Nanobody variants against a DUF2007 domain-containing protein

The target was a DUF2007 domain-containing protein from Bacteroidota: MQKDWVLIYTTTNNNSAQIVKSVLGSEGINAVVVNKRDSMNLHLNNASVELYVKSNDAIKAVNIINKNEL

The starting nanobody was: EVKLVESGGGLVQPGGSLRLSCAASGGSGSFVLSGWYRQTPGKQRDLVADILSSGNTKYGDSVKGRFTISRDNTKNTVYLQMNSLKPEDTAVYYCARLRGVGGKPEGIPEVYWGQGTQVTVSS

The predicted pose of the binder on its target:
């Protein structure tokens, strides 16, 4: 499963990532948010919130993100 | 300034083969996904095949076993080998490539499309 997930969005604001996930979900696209800013790792100082979708959803997801001006 | 150029389409008889090419030029950065999509009049573009930067591939159900996607990173080109073609494969085929956002704390994805190449499978 993880081998066909594609990173298609990064942000430093978890709220933005959750909004994008919600919009994609309303269109039937499953998105996974990995919030590297929640890490307690002290050596991470510019971590981002990452959003992944399955490869076959990637183009649709990007189109939806752009259409909704996210 | 990335530009995608498709080639290799045309007219072929049922059972025949074609090889599509999609060469990218301009711009910098890497593509995390490259793929082929096809569209018939009045319908949305459907996935034919994609290939990830990792090398993993995925195919639409109707083309599995007949089509093979591959890439040559030294030529920045993605190929679609189409064997055992059927009239149902008649469509405009588009190359699409997604520029990655990895390593950027804030990134908006970029999708690039080719102009399309016609594939017609007919007697």
């Amino acid at each position: 499963m993880q081998k066909d997930w594609v990173l298609i969005y990064t942000t430093t604001n978890n709220n933005s990532a959750q909004i994008v996930k919600s919009v994609l979900g309303s269109e039937g696209i499953n998105a996974v948010v990995v919030n590297k800013r929640d890490s307690m790792n002290l050596h991470l100082n510019n971590a981002s919130v990452e959003l992944y979708v399955k490869s076959n959803d990637a183009i649709k997801a990007v189109n939806i993100i752009n259409k909704n001006e996210l | 300034e990335v530009k995608l150029v498709e080639s290799g389409g045309g007219l072929v008889q049922p059972g025949g083969s074609l090889r599509l090419s999609c060469a990218a030029s301009g711009g910098s950065g890497s593509f995390v996904l490259s793929g082929w999509y096809r569209q018939t009049p009045g319908k949305q573009r459907d996935l034919v095949a994609d290939i990830l930067s990792s090398g993993n591939t995925k195919y639409g159900d109707s083309v599995k076993g007949r089509f093979t996607i591959s890439r040559d990173n030294t030529k920045n080109t993605v190929y679609l080998q189409m064997n055992s073609l059927k009239p149902e494969d008649t469509a405009v085929y588009y190359c699409a490539r997604l520029r990655g956002v990895g390593g950027k704390p804030e990134g908006i994805p970029e999708v690039y499309w080719g102009q399309g190449t016609q594939v017609t499978v007919s007697s």

All structures and effects on binding described here were predicted by computer, and none was measured in a laboratory.

In the first trial, with binder serine 53 changed to proline and glutamate 106 to serine, the predicted hold on the target was about unchanged. Position 53, in CDR2, had no stable contact either way. In CDR3, Glu106 had rested against target Thr11 and Thr12 and hydrogen-bonded to Thr12, while the shorter serine only grazed target Thr10 and Thr11. The glutamate's bond therefore seemed dispensable. The starting design remained the current lead.

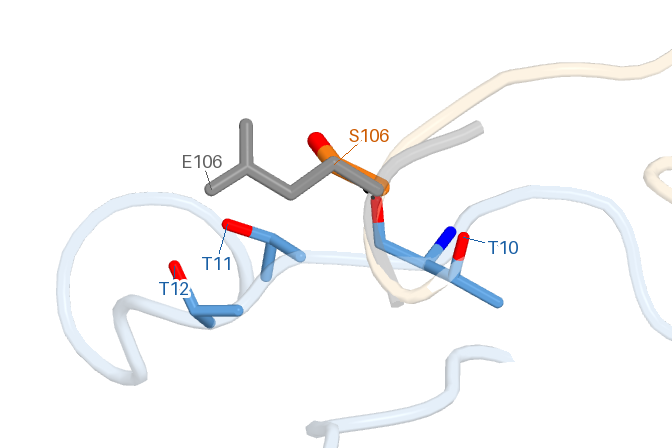
Glutamate 106 to serine, with the old side chain in gray, the new one in orange and target Thr10, Thr11 and Thr12 in blue. The close-ups each come from a single predicted structure, whose polar contacts are dashed; some don't hold up in repeat predictions, and the text doesn't count them.

Checked in silico, lysine 58 to arginine with glycine 107 to leucine looked like a large downgrade. In CDR2, Lys58 had formed a salt bridge with target Asp4 and a hydrogen bond with target Asn56, while the Gly107 backbone in CDR3 had bonded to target Thr10. The variant could not be placed reliably. A leucine may not fit where glycine lets two backbones meet, though the arginine could also have contributed.

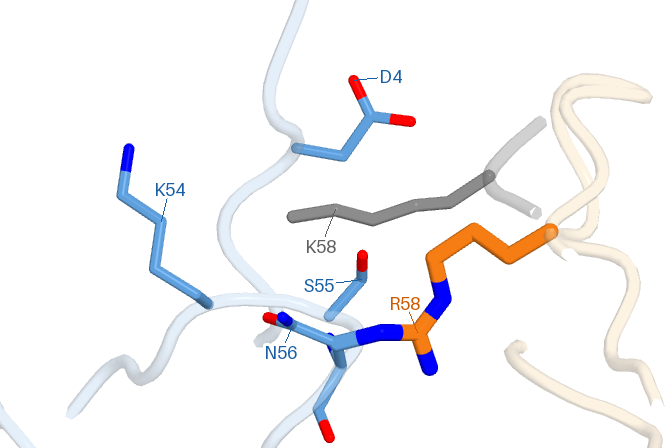
Lysine 58 to arginine, beside target Asp4, Lys54, Ser55 and Asn56.

When the binder carried glycine 107 to glutamate and valine 111 to threonine, its predicted affinity fell sharply. No dependable binding arrangement emerged. Threonine put a hydroxyl where Val111 had met the hydrophobic target residues Ile59 and Val62, and position 107 again acquired a side chain next to target Thr10. Either could explain the loss.

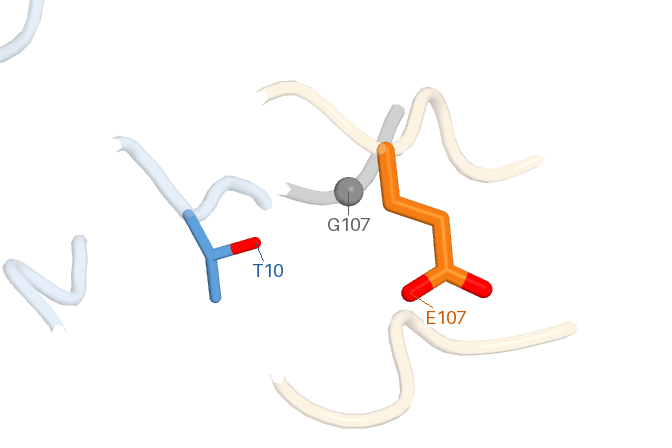
Glycine 107 to glutamate, beside target Thr10.

In the variant with leucine 33 to tryptophan and glutamate 106 to aspartate, the modelled hold was stronger. Leu33, in CDR1, had touched only target Ser55. Tryptophan hydrogen-bonded to that residue's backbone and spread across Ser55, Ala58 and Ile59 on the target helix, and binder Leu98 gained contact with the latter two. Asp106 bonded to target Thr11 and the Thr12 backbone, and binder Pro105 added a backbone bond to Thr12. Fuller coverage of the helix plausibly helped, although the substitutions were not tested separately. Both were carried forward in the current lead.

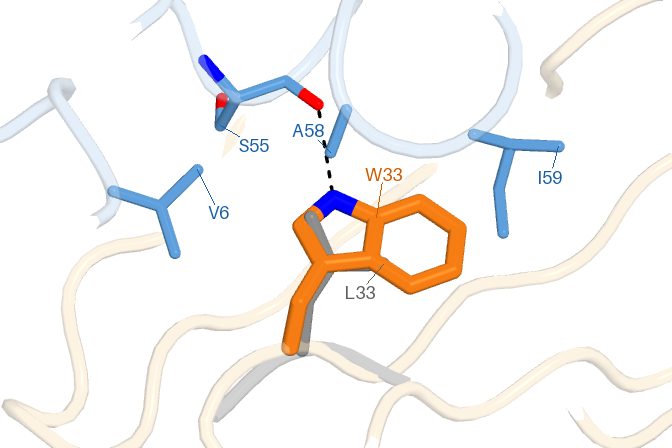
Leucine 33 to tryptophan, with target Val6, Ser55, Ala58 and Ile59.

Computationally, tryptophan 33 back to leucine with isoleucine 108 to valine looked like a major step down. Leucine kept only the contact with target Ser55, and binder Leu98 lost target Ala58 and Ile59. Valine, in CDR3, still touched target Tyr9 and Ile65 as isoleucine had, so the missing indole ring was the likelier cause.

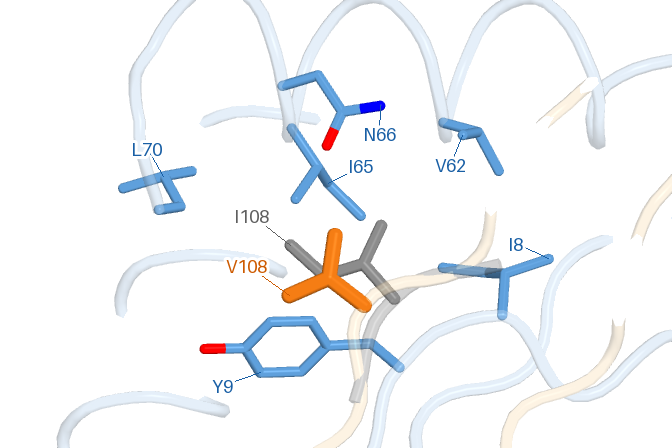
Isoleucine 108 to valine, among target residues including Tyr9 and Ile65.

With leucine 52 changed to proline and leucine 98 to phenylalanine, affinity was predicted to drop steeply. Leu52 in CDR2 had lain against target Asp4, Val6 and Ser55, and Leu98 in CDR3 against target Ala58, Ile59 and Val62. The new complex was too uncertain to interpret. Proline may have distorted CDR2, or the rigid phenyl ring may have crowded the helix.

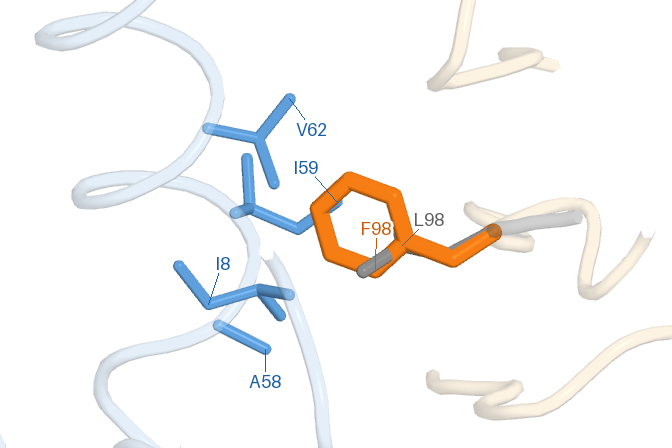
Leucine 98 to phenylalanine, overlaid on the earlier design's pose with target Ile8, Ala58, Ile59 and Val62.

In the variant with aspartate 50 to glutamine and proline 109 to tryptophan, the computed hold was far weaker. Asp50 in CDR2 had hydrogen-bonded to target Ser55, and Pro109 in CDR3 had nestled against target Ile8 and Val62. No trustworthy placement was found. Both replacements were larger, and may have overfilled sites suited to compact residues.

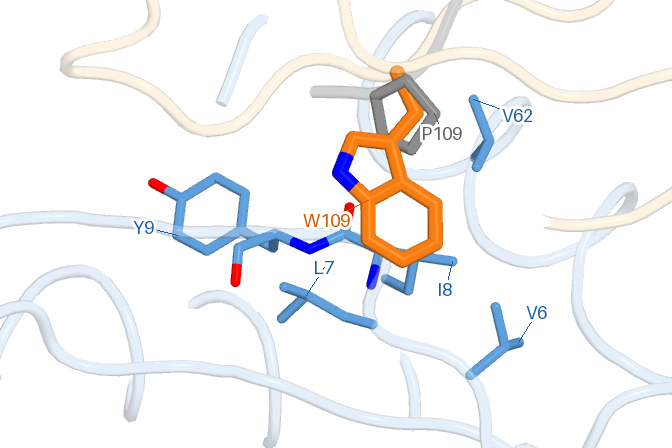
Proline 109 to tryptophan, overlaid on the earlier design's pose near target Ile8 and Val62.

Modelling leucine 98 to methionine with valine 111 to serine suggested a severe downgrade. Both original residues had touched target Val62, with Leu98 also covering target Ala58 and Ile59. The variant's position was unresolved, but trading branched hydrophobic side chains for a flexible one and a small polar one may have loosened the fit against the helix.

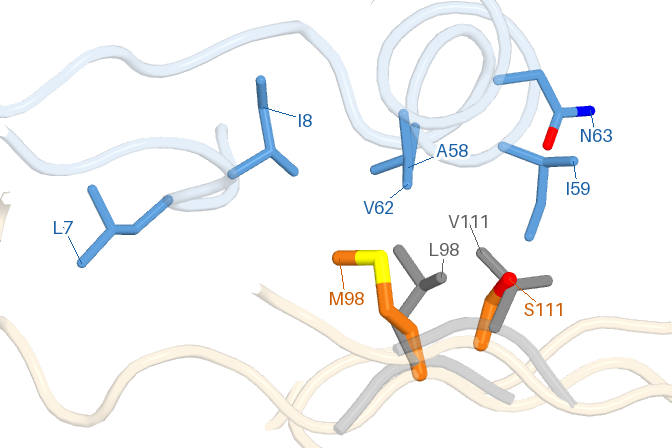
Leucine 98 to methionine and valine 111 to serine, overlaid on the earlier design's pose near target Ala58, Ile59 and Val62.

Once the binder carried asparagine 56 to glutamine and valine 101 to serine, its expected affinity fell a long way. Binder Asn56, in CDR2, had bonded to the backbone of target Lys3, and Val101, in CDR3, had touched target Leu7. No reliable complex was obtained. Serine would be a poor partner for leucine, and glutamine's extra length may have misplaced its amide.

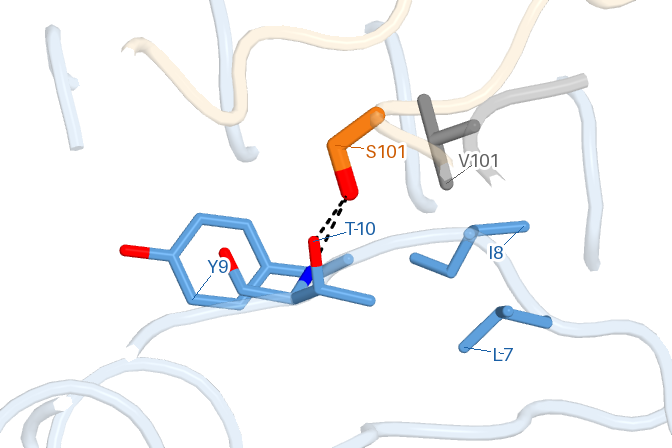
Valine 101 to serine, with target Leu7, Ile8, Tyr9 and Thr10.

With tryptophan 33 changed to methionine and aspartate 106 to isoleucine, the predicted hold was much weaker. Methionine still reached target Ser55, Ala58 and Ile59 but could not donate the indole's hydrogen bond. Isoleucine touched target Thr11 without the aspartate's bonds. Binder Leu98 also lost target Val62, and Pro105 its backbone bond to target Thr12. Hydrophobic contact alone appeared insufficient at one or both positions.

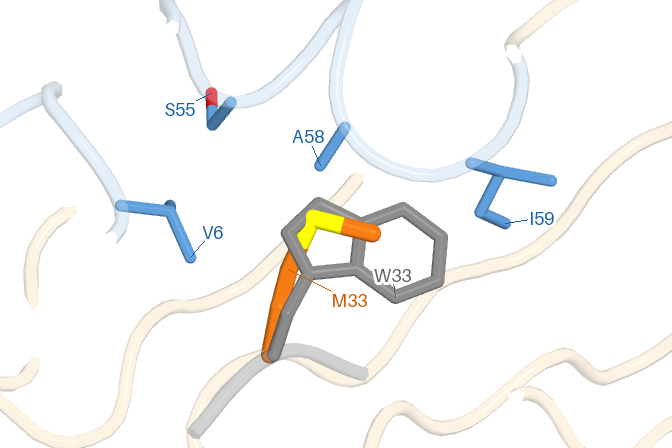
Tryptophan 33 to methionine, with target Val6, Ser55, Ala58 and Ile59.

Checked in silico, lysine 58 to threonine with aspartate 106 to valine looked like a wash. Threonine gave up the salt bridge to target Asp4, but removed a positive charge near target Lys54 and bonded to target Ser55. Valine, like isoleucine before it, kept only the contact with target Thr11, and the bond from binder Pro105 to target Thr12 was again lost. This tolerance pointed toward methionine as the previous trial's main problem. The current lead was kept.

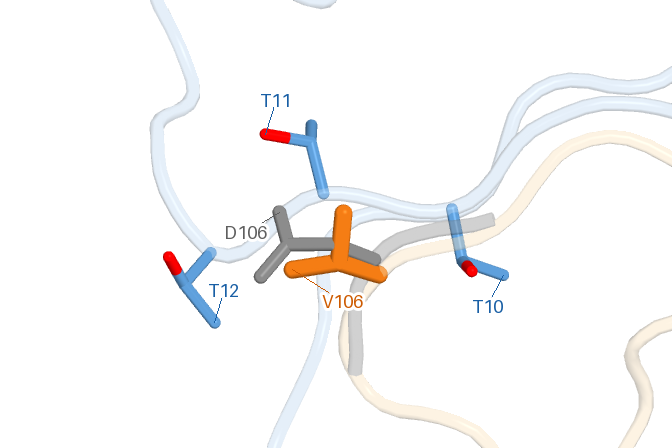
Aspartate 106 to valine, with target Thr10, Thr11 and Thr12.

When the binder carried aspartate 50 to tyrosine and lysine 58 to histidine, its computed affinity fell heavily. Tyrosine hydrogen-bonded to target Ser55 and Asn56, whereas histidine only brushed target Asn56 and lost the salt bridge. Binder Val32, Trp33 and Leu47 lost their packing against target Val6, Ser55 and Asn56, respectively. The bulky ring may have made its bonds at its neighbors' expense.

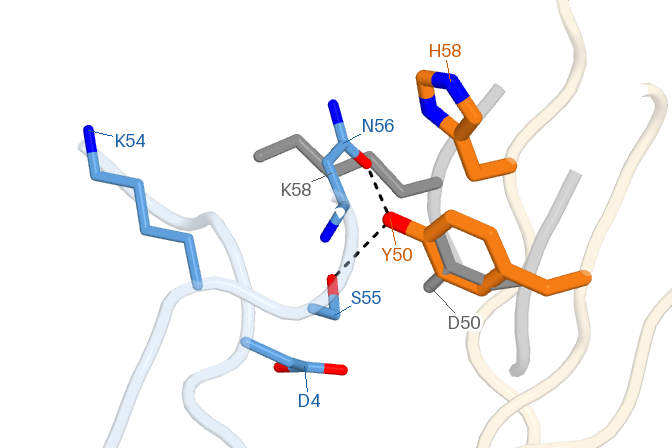
Aspartate 50 to tyrosine and lysine 58 to histidine, with target Asp4, Lys54, Ser55 and Asn56.

In the variant with leucine 52 to lysine and aspartate 106 to tyrosine, the modelled hold was far weaker. The binder had no well-defined position. Lysine brought a charge to where leucine had met target Asp4, Val6 and Ser55, and tyrosine brought a large ring beside target Thr11. Either might have disturbed the fit.

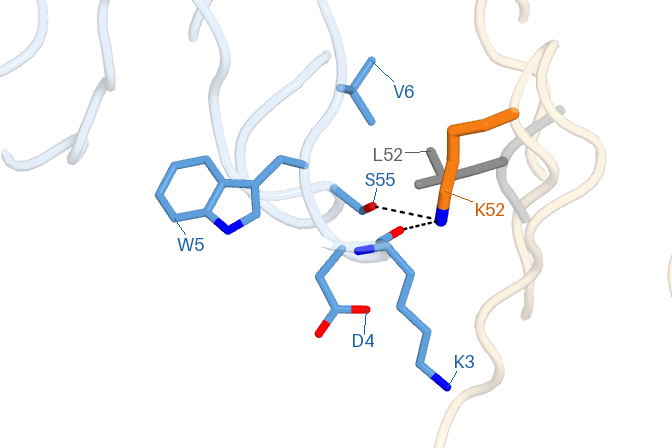
Leucine 52 to lysine, with target Lys3, Asp4, Trp5, Val6 and Ser55.

By computation, aspartate 50 to leucine with lysine 58 to tyrosine looked like a large downgrade. The binder sat differently, with Leu50 against target Val62 and Tyr58 bonding to target Ser55 while covering Ala58 and Ile59. That patch had belonged to binder Trp33, so the new contacts probably reflected a poorer substitute arrangement.

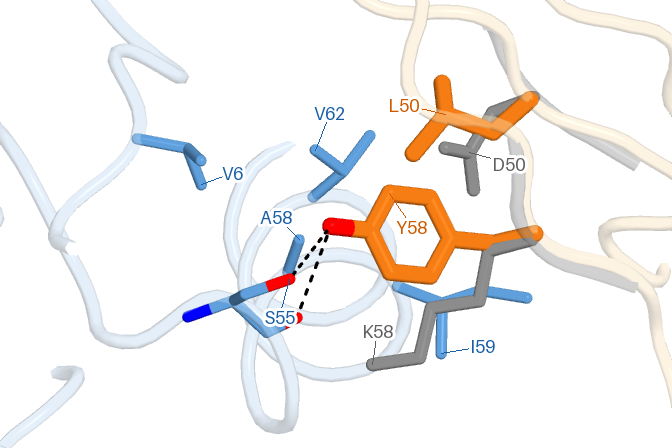
Lysine 58 to tyrosine and aspartate 50 to leucine, with the old binder overlaid on the new pose near target Ser55, Ala58, Ile59 and Val62.

With asparagine 56 changed to tryptophan and aspartate 106 back to glutamate, the binder's predicted affinity rose. Trp56 exchanged the hydrogen bond to the target Lys3 backbone for packing against Lys3 and Asp4, and binder Lys58 regained its bond to target Asn56. Glu106 recovered its original contacts with target Thr11 and Thr12, while Pro105 lost its backbone bond to the latter. A broad ring can lie along the carbon portions of charged side chains, which may explain part of the gain. Both substitutions entered the current lead.

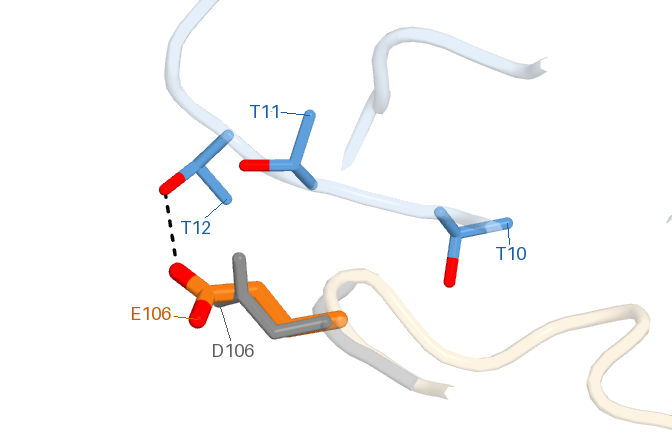
Aspartate 106 to glutamate, with target Thr10, Thr11 and Thr12.

In the variant with serine 54 to asparagine and proline 109 to alanine, the predicted hold was stronger. Ser54, in CDR2, had scarcely reached target Lys3, whereas the longer asparagine bonded to its backbone. Alanine has the backbone NH that proline lacks, and formed a backbone hydrogen bond with target Ile8, still resting against it but no longer against Val62. Binder Val111 gained target Ile59, and Lys58 lost its bond to target Asn56. Either new bond could have helped, and this variant became the current lead.

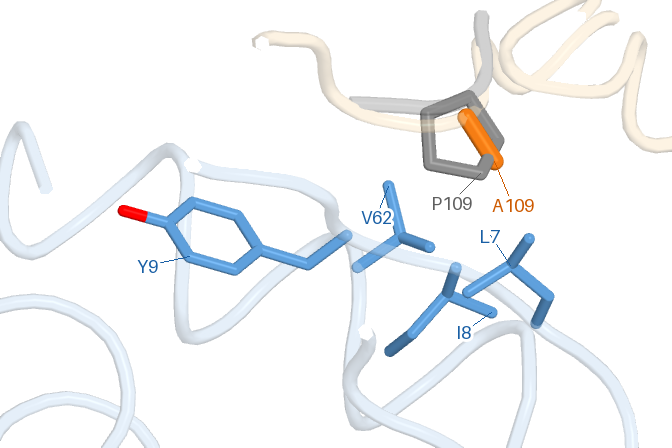
Proline 109 to alanine, with target Leu7, Ile8, Tyr9 and Val62.

Examined in silico, glycine 103 to tyrosine with isoleucine 108 to valine looked about even. Gly103, in CDR3, had only skimmed target Asn46, and tyrosine found no lasting partner. Valine kept target Ile65 but lost Tyr9 at little apparent cost, supporting the view that its earlier pairing had suffered mainly from losing Trp33. Neither substitution was retained.

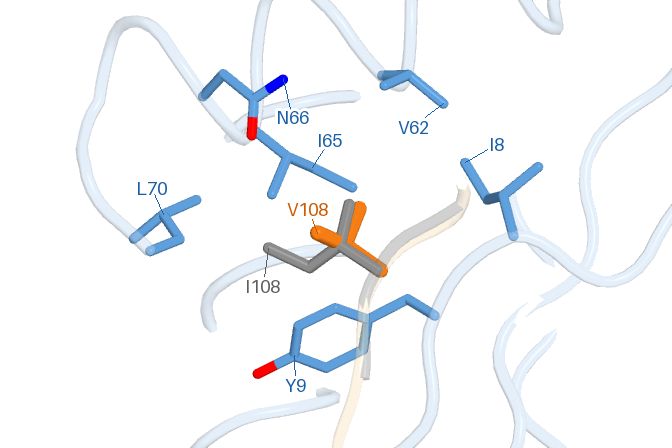
Isoleucine 108 to valine, with target residues including Ile8, Tyr9, Val62 and Ile65.

When the binder carried aspartate 50 to isoleucine and leucine 52 to lysine, its expected affinity fell. Isoleucine touched target Ser55 without hydrogen-bonding to it, and lysine traded leucine's packing for bonds to the backbones of target Lys3 and Trp5. Binder Val32, Leu47 and Leu98 lost target Val6, Asn56 and Ala58, respectively. The new bonds apparently did not repay these losses, and the current lead stood.

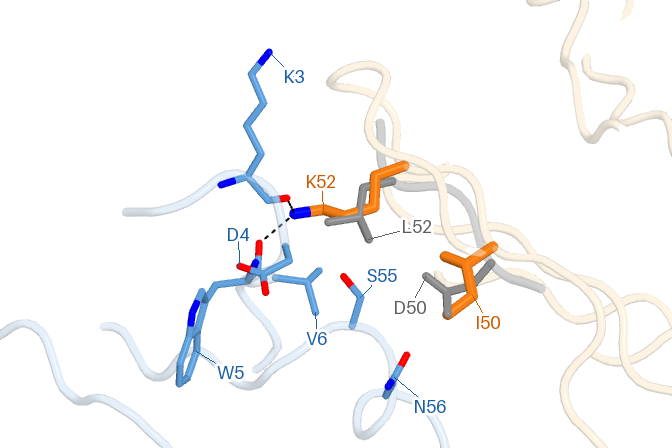
Leucine 52 to lysine and aspartate 50 to isoleucine, with target residues including Lys3, Trp5 and Ser55.

The best design overall was predicted to bind far better than the start, and differed from it by Trp33, Asn54, Trp56 and Ala109: EVKLVESGGGLVQPGGSLRLSCAASGGSGSFVWSGWYRQTPGKQRDLVADILSNGWTKYGDSVKGRFTISRDNTKNTVYLQMNSLKPEDTAVYYCARLRGVGGKPEGIAEVYWGQGTQVTVSS

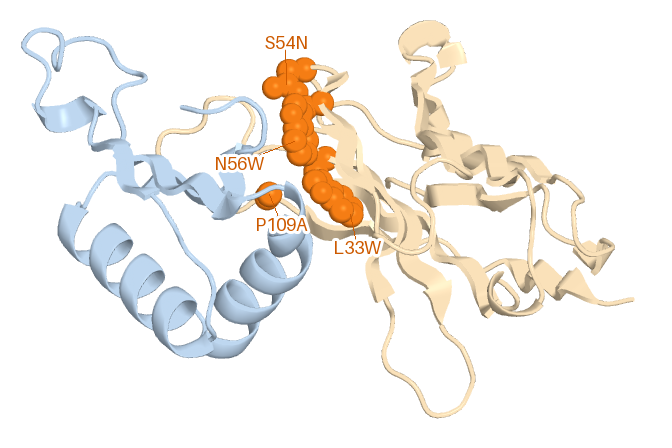
The whole final complex, with the target in pale blue, the binder in pale orange and side chains that differ from the start as orange spheres.

The predictions favored a binder that covered the target helix at Ser55, Ala58, Ile59 and Val62. Binder Trp33 offered both a broad surface and a hydrogen bond there, alongside aliphatic Leu98 and Val111 and the small, polar Asp50. Along target Leu7 to Thr12, they favored hydrophobic Val101 and backbone pairing through Pro105, Gly107 and Ala109. Near target Lys3 and Asp4, they favored Leu52 and Trp56 for packing and Asn54 for hydrogen bonding. Binder position 106 was more permissive, with glutamate, aspartate, serine and valine each appearing in a variant that held level or improved.

Because the substitutions came in pairs, these individual preferences remained inferences. On that basis, the predictions argued against a side chain at binder position 107, large rings at 98 or 109, polar residues at 101 or 111, and replacing Trp33, Asp50 or Leu52.